# Mutating a minibinder against thioredoxin

The target was thioredoxin, a small protein that reduces disulfides in other proteins through a pair of active-site cysteines.

Target sequence: MSATIKVTDETWDAEVIQSSEPVLVDFWAEWCPPCVRIAPVLEALAGEYAGKAKIVKLNTDENPALAQKFKVMSIPVLMLFKDGQPVDSLVGAHPKPAITGMLNKAL

The binder was a helical miniprotein of 80 residues.

Starting sequence: GYSRAARRVIRDMSEALRMMFRAPGYEFSFDDVRQSLLFLARRERRLSDEDLSRFERLIEAAESKAELLEIVRELMREAQ

This is the structural model for those sequences.
Amino acid sequence: MSATIKVTDETWDAEVIQSSEPVLVDFWAEWCPPCVRIAPVLEALAGEYAGKAKIVKLNTDENPALAQKFKVMSIPVLMLFKDGQPVDSLVGAHPKPAITGMLNKAL
Amino acid sequence: GYSRAARRVIRDMSEALRMMFRAPGYEFSFDDVRQSLLFLARRERRLSDEDLSRFERLIEAAESKAELLEIVRELMREAQ
Repeated sequence: MSATIKVTDETWDAEVIQSSEPVLVDFWAEWCPPCVRIAPVLEALAGEYAGKAKIVKLNTDENPALAQKFKVMSIPVLMLFKDGQPVDSLVGAHPKPAITGMLNKAL
Repeated sequence: GYSRAARRVIRDMSEALRMMFRAPGYEFSFDDVRQSLLFLARRERRLSDEDLSRFERLIEAAESKAELLEIVRELMREAQ
């Protein structure tokens, strides 16, 4: 079972907006090679941060309205939500220390 | 004319290019752009072998991101 959680237009409010933990949202698509390359790192981090932060994946091809709402103009984008609000983001593919640095600031 | 499946592939390529080239502060490599376009052509199960081979030949022959952009622009014009 995957440690990351798939989110869609239908589950967004419950999984991201109403979460009591910070939520890292991975905006991705299958055609995006750097998006695919960071997926194993995010899977490992989801396990490592269990109980402290959620890591969720939003496929922008399947959910274009949410990508547009948050002005995701390119991918990958990792966007951190806290208390239902975006509080930080990383545009492009970044190494694990950059991702953990962002997460740790929000804990 | 292009089939419905081919037109879908061409639109998907055009949209992906828009996302790849709009990123402030991040650039996709030429290899990543080429891989993205090849993926989009190959995932469409209803694309004819002839159209797939044509798209693959065009994309694989390109030597730069600018050439890939022009290929997709020309395909868009032809699909109208």

The site surrounded the target's W31, C32, P33 and P34 and extended to the loops carrying S74, I75 and G92, with charged E30, R37 and D61 at its edges. In the starting design, binder A16, M19 and M20 from helix 1 and S36, F39 and L40 from helix 2 gathered around target W31. The loop between those helices contributed Y26 and F28, while binder D32 and R43 formed salt bridges.

All structures and effects on binding described here were computed, not measured. A script chose the mutations and applied each set to the incumbent, the best design up to that point.

## Trial 1: D32F/F39K

In helix 2, binder D32 lay against target P33 and formed a salt bridge with R37, while binder F39 rested on target E30 and W31. The prediction for D32F/F39K was a large regression from the incumbent. The variant could not be placed reliably on the target. Losing either the charge pair or the aromatic packing might have been responsible, and the starting design was retained.

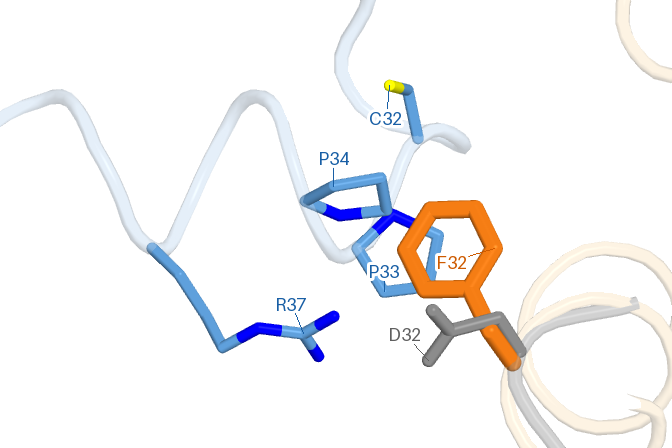
D32F laid onto the earlier pose near target C32, P33, P34 and R37, with the old side chain gray, the new one orange and target residues blue. Each close-up shows one of several predicted models, with close polar atoms joined by dashes; the text goes by what most predictions agree on, which may be fewer bonds.

## Trial 2: D31E/S36A

Binder D31, in helix 2, had no consistent target contact, whereas S36 touched target W31 and hydrogen-bonded to its backbone. With D31E/S36A made, recognition of the target was predicted to improve, and both mutations were carried forward. E31 also found no regular partner, and A36 stayed against W31 without the hydrogen bond. A methyl group may have suited the tryptophan's surroundings better than a hydroxyl, although this trial could not separate the mutations.

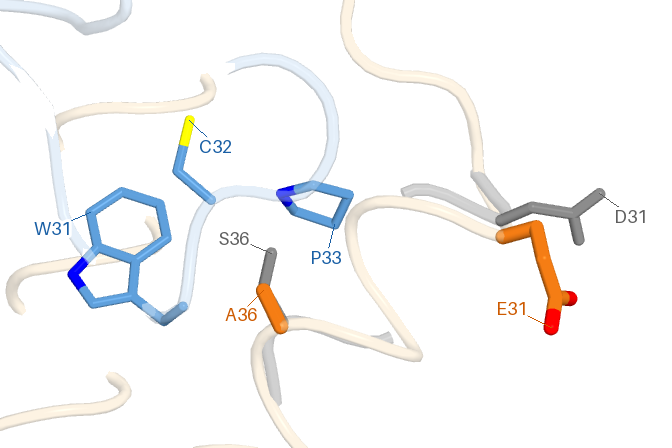
S36A and D31E, shown with target W31, C32 and P33.

## Trial 3: F28P

F28, in the binder's loop, lay against target C32 and P34. The binder with F28P was expected to bind far less avidly than the incumbent. P28 made no lasting contact, and binder Y26 lost a contact it had by then made with target A93. Proline probably both vacated a nonpolar patch and constrained the loop's backbone, disturbing the nearby tyrosine.

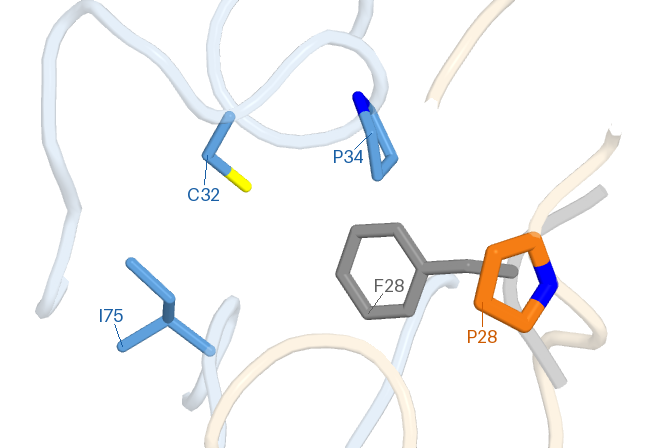
F28P beside target C32, P34 and I75.

## Trial 4: F28M

The same binder ring, covering target C32 and P34, was changed to methionine. For the F28M variant, binding was expected to be weaker than the incumbent's. M28 reached P34 but no longer C32. A flexible nonpolar chain apparently replaced only part of the broad, flat surface that phenylalanine offered.

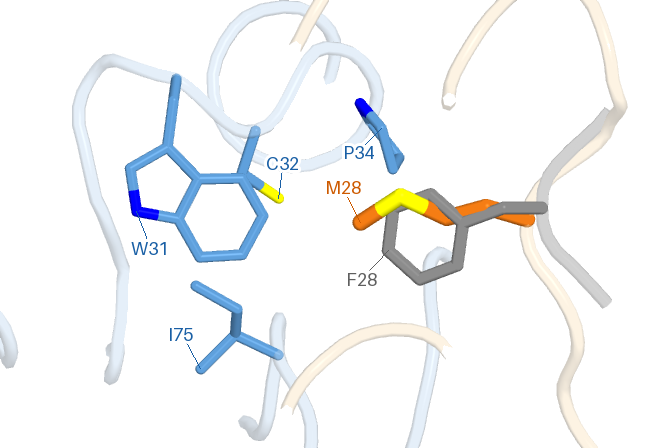
F28M with target W31, C32, P34 and I75.

## Trial 5: R22A

Binder R22, in helix 1, only grazed target M73 and S74. With R22A present, the binder's modelled hold on the target tightened, and this variant became the incumbent. A22 brushed the same residues just as lightly, so the contacts did not explain the gain. One possibility was that a long, charged side chain had been a burden at the rim, where it formed no salt bridge with the target.

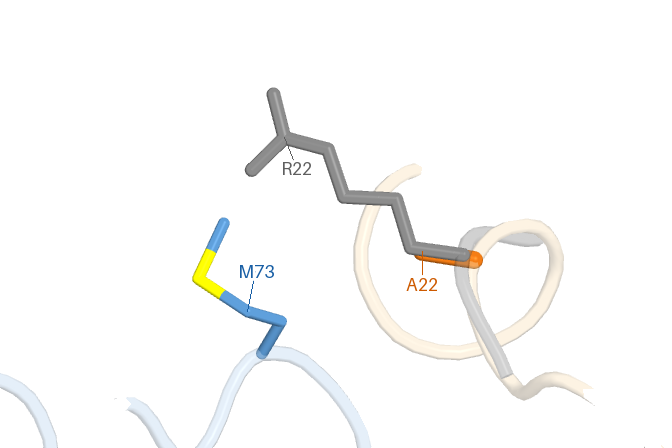
R22A next to target M73.

## Trial 6: A22L/F28E

Binder A22 skimmed target M73 and S74, and binder F28 covered target C32 and P34. A22L/F28E registered as a large predicted step back from the incumbent. L22 had no persistent contact, and E28 merely brushed target I75. Placing a carboxylate by a nonpolar patch was a likely cost, consistent with the earlier losses at position 28, but the leucine could also have contributed.

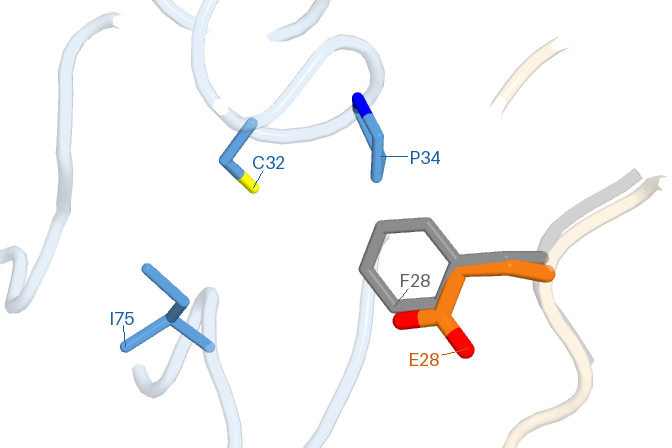
F28E near target C32, P34 and I75.

## Trial 7: F39R/R43N

On helix 2, binder F39 leaned on target E30 and W31, and R43 at this stage paired with target D61. Were F39R/R43N made, recognition was predicted to deteriorate sharply. No dependable bound arrangement emerged. The pair removed both a ring beside the tryptophan and a salt bridge, and either loss could have mattered.

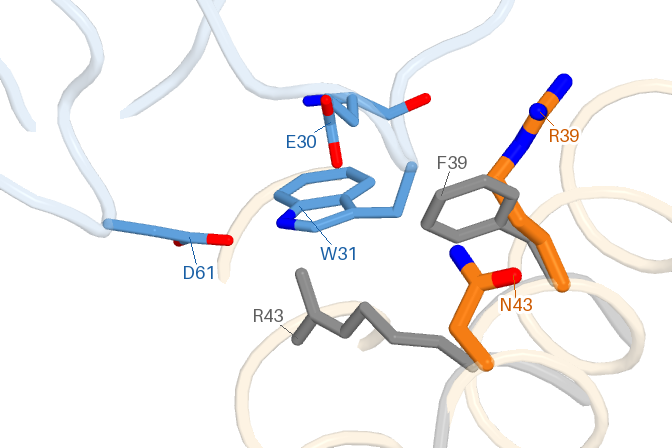
F39R and R43N laid onto the earlier pose, with target E30, W31 and D61.

## Trial 8: Y26L/L40V

Binder Y26, in the loop, now touched target P34, G92 and A93, while L40 in helix 2 met target W31. The binder carrying Y26L/L40V was predicted to bind less avidly than the incumbent. L26 touched target V91 in place of the tyrosine's partners, and V40 remained against W31. The altered contacts suggested a cost at position 26, though valine's shorter reach could not be excluded as a cause.

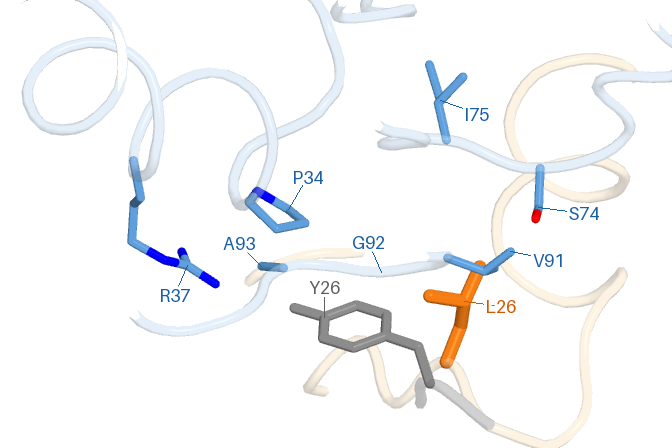
Y26L among target P34, R37, S74, I75, V91, G92 and A93.

## Trial 9: A36S

Binder A36, which sat against target W31, was returned to serine. For A36S, the expectation was much weaker binding than the incumbent's. S36 kept the W31 contact and regained the hydrogen bond to its backbone. Because binder E31 stayed in place, this trial isolated a preference for alanine over serine. Burying a hydroxyl means stripping away its water, and here the hydrogen bond may not have repaid that cost.

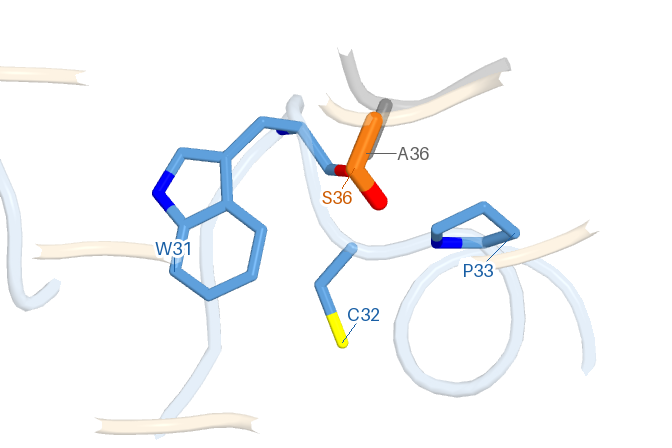
A36S beside target W31, C32 and P33.

## Trial 10: M20F/D32K

Binder M20, in helix 1, contacted target W31, and binder D32 engaged target P33 and R37. With M20F/D32K in place, the computed hold loosened greatly. The model gave no trustworthy placement from which to read new contacts. Lysine could have been repelled by R37, and a rigid phenylalanine could have crowded W31, but neither effect was tested alone.

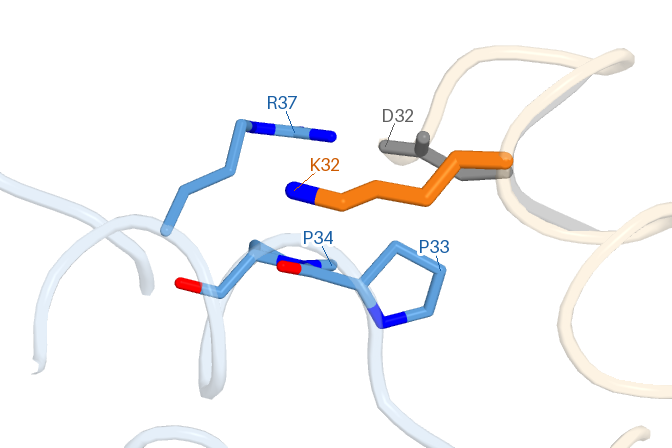
D32K superimposed on the earlier pose, near target P33, P34 and R37.

## Trial 11: A36G

This mutation removed the methyl group with which binder A36 met target W31. The computed result was a regression from the incumbent. G36 made only glancing contact with target W31 and P33, although binder D32 gained a contact with target P34. Glycine probably left a gap and made helix 2 less stable. Together with the serine result, this suggested that small size alone was not enough.

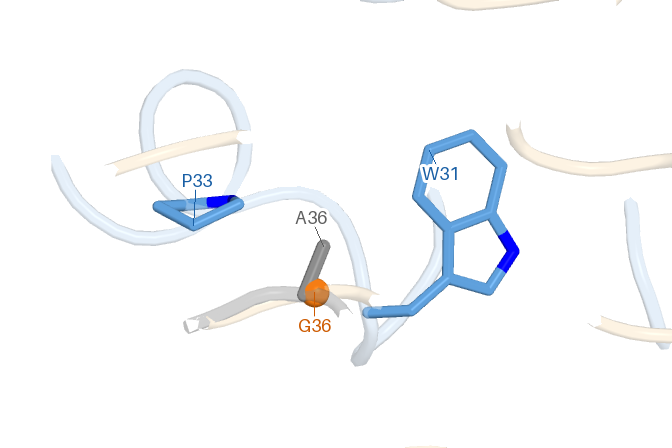
A36G with target W31 and P33.

## Trial 12: F39S/L40K

Binder F39 and L40 both bordered target W31, with F39 also reaching target E30. Under F39S/L40K, recognition of the target was expected to worsen severely. The variant's position on the target was left uncertain. Exchanging adjacent hydrophobic residues for a small polar one and a charged one plausibly dismantled one wall of the pocket around the tryptophan.

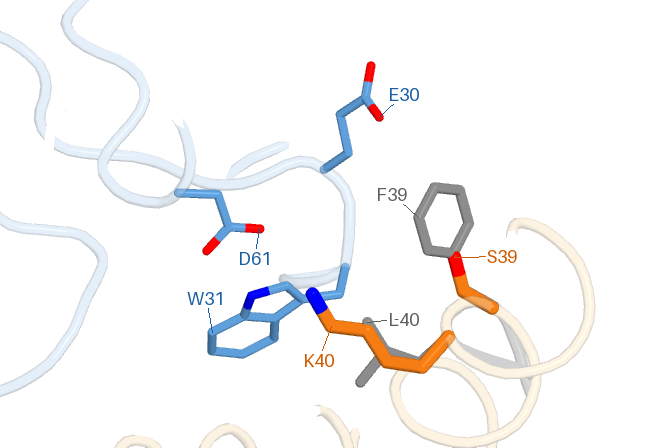
F39S and L40K laid onto the earlier pose, with target E30, W31 and D61.

## Trial 13: D32E

Binder D32, resting on target P33 and paired with R37, was lengthened by one methylene group. The D32E binder was modelled to bind far less avidly than the incumbent. E32 still touched P33 but lacked the salt bridge. Binder F28 gained contact with target P33, while binder Y26 lost target G92 and A93. Since the charge was unchanged, geometry was the likely problem, with effects that seemed to spread into the loop.

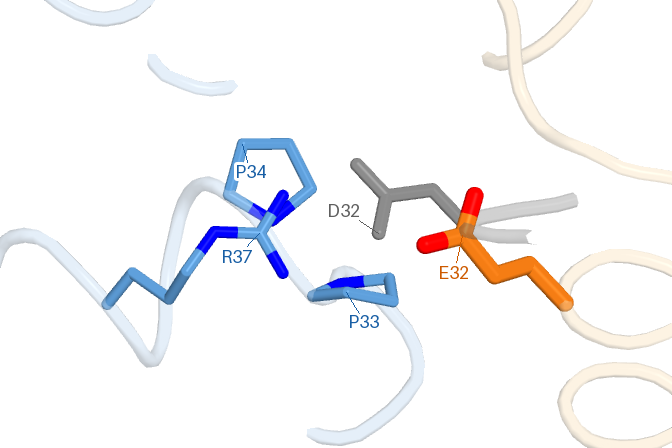
D32E beside target P33, P34 and R37.

## Trial 14: P24N/R43Y

P24, in the binder's loop, lay against target V91, and binder R43 formed a salt bridge with target D61. For the P24N/R43Y variant, predicted binding was far weaker than the incumbent's. No convincing complex was obtained. Asparagine may have relaxed a loop that proline had held in shape, and tyrosine could not supply arginine's charge. Their shares of the loss remained unknown.

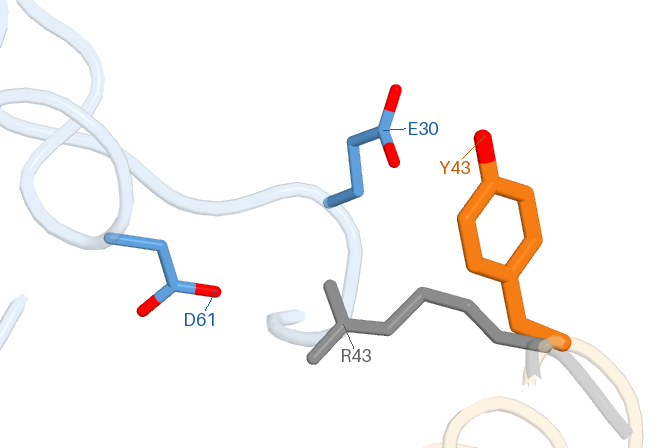
R43Y superimposed on the earlier pose, near target E30 and D61.

## Trial 15: Y26L/A36E

Binder Y26 spanned target P34, G92 and A93, and binder A36 was tucked against target W31. Given Y26L/A36E, the binder's grip was predicted to slacken greatly. Its contacts could not be assigned with confidence. Y26L had appeared in a milder loss in trial 8, hinting that a larger, charged residue fitted poorly at position 36, but neither trial tested these mutations singly.

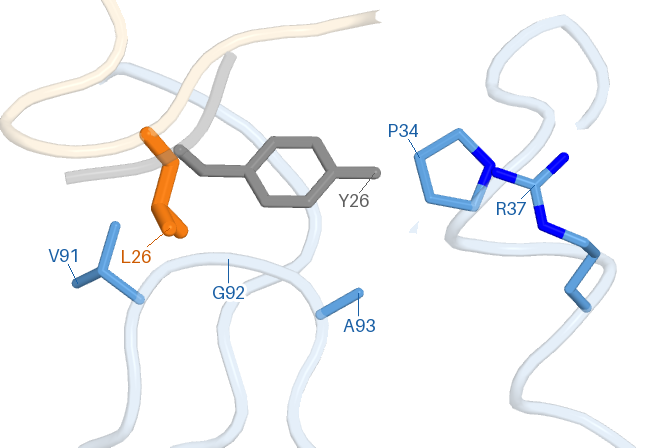
Y26L laid onto the earlier pose, among target P34, R37, V91, G92 and A93.

## Trial 16: E15R/L69V

Neither binder E15, in helix 1, nor L69, in helix 4, was in regular contact with the target. E15R/L69V came out as a predicted improvement on the incumbent, and both mutations were kept. R15 formed a salt bridge with target D61, while V69 still had no stable partner on the target. Replacing a negative charge with a positive one near D61 was the more apparent explanation, although V69 might have acted through the binder's fold.

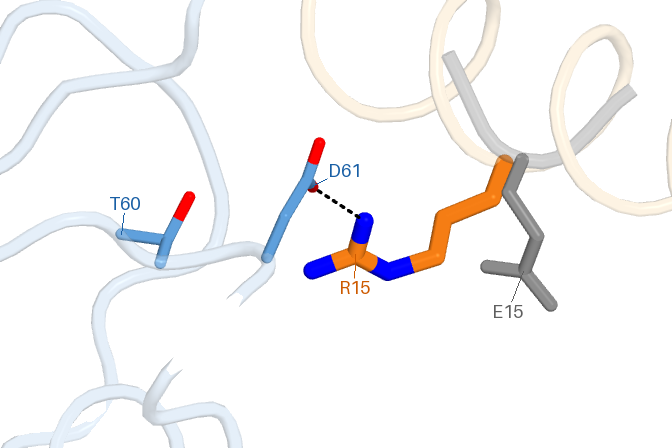
E15R with target T60 and D61.

## The resulting design: E15R/R22A/D31E/S36A/L69V

The trial 16 variant was the best overall. Its predicted binding was far better than the starting design's, and its interface was modelled with confidence.

Final sequence: GYSRAARRVIRDMSRALRMMFAAPGYEFSFEDVRQALLFLARRERRLSDEDLSRFERLIEAAESKAELVEIVRELMREAQ

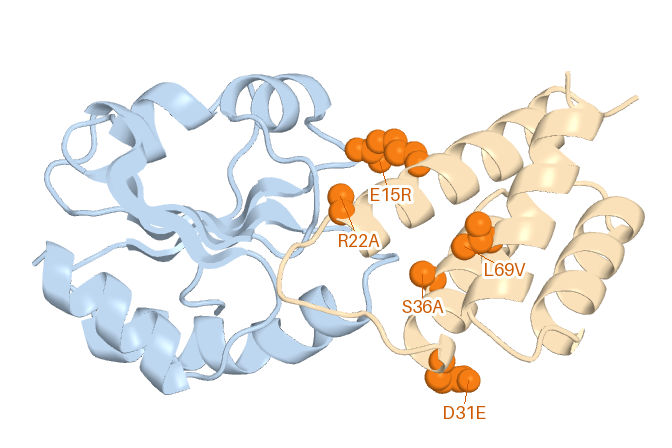
The whole final complex, with the target pale blue, the binder pale orange and side chains that differ from the start as orange spheres.

## What thioredoxin wanted from a binder

The predictions favored a nonpolar pocket around target W31, built from binder A16, M19, M20, A36, F39 and L40, with M19 also reaching target M73, S74 and I75. At position 36, alanine outperformed both glycine and a hydrogen-bonding serine. Variants with polar or charged residues at 39 or 40 fared badly, though all were double mutants.

In the binder's loop, the predictions preferred phenylalanine at 28, over target C32 and P34, to methionine or proline. Paired mutations gave less direct support for keeping binder Y26 across target P34, G92 and A93, and binder P24 on target V91.

At the rim, the favored design placed aspartate at binder position 32 opposite target R37, arginines at 15 and 43 opposite target D61, and alanine rather than arginine at 22. Neither of the D61 partners was tested alone. Among single changes, the predictions argued most strongly against proline at 28, serine at 36 and even the seemingly conservative glutamate at 32.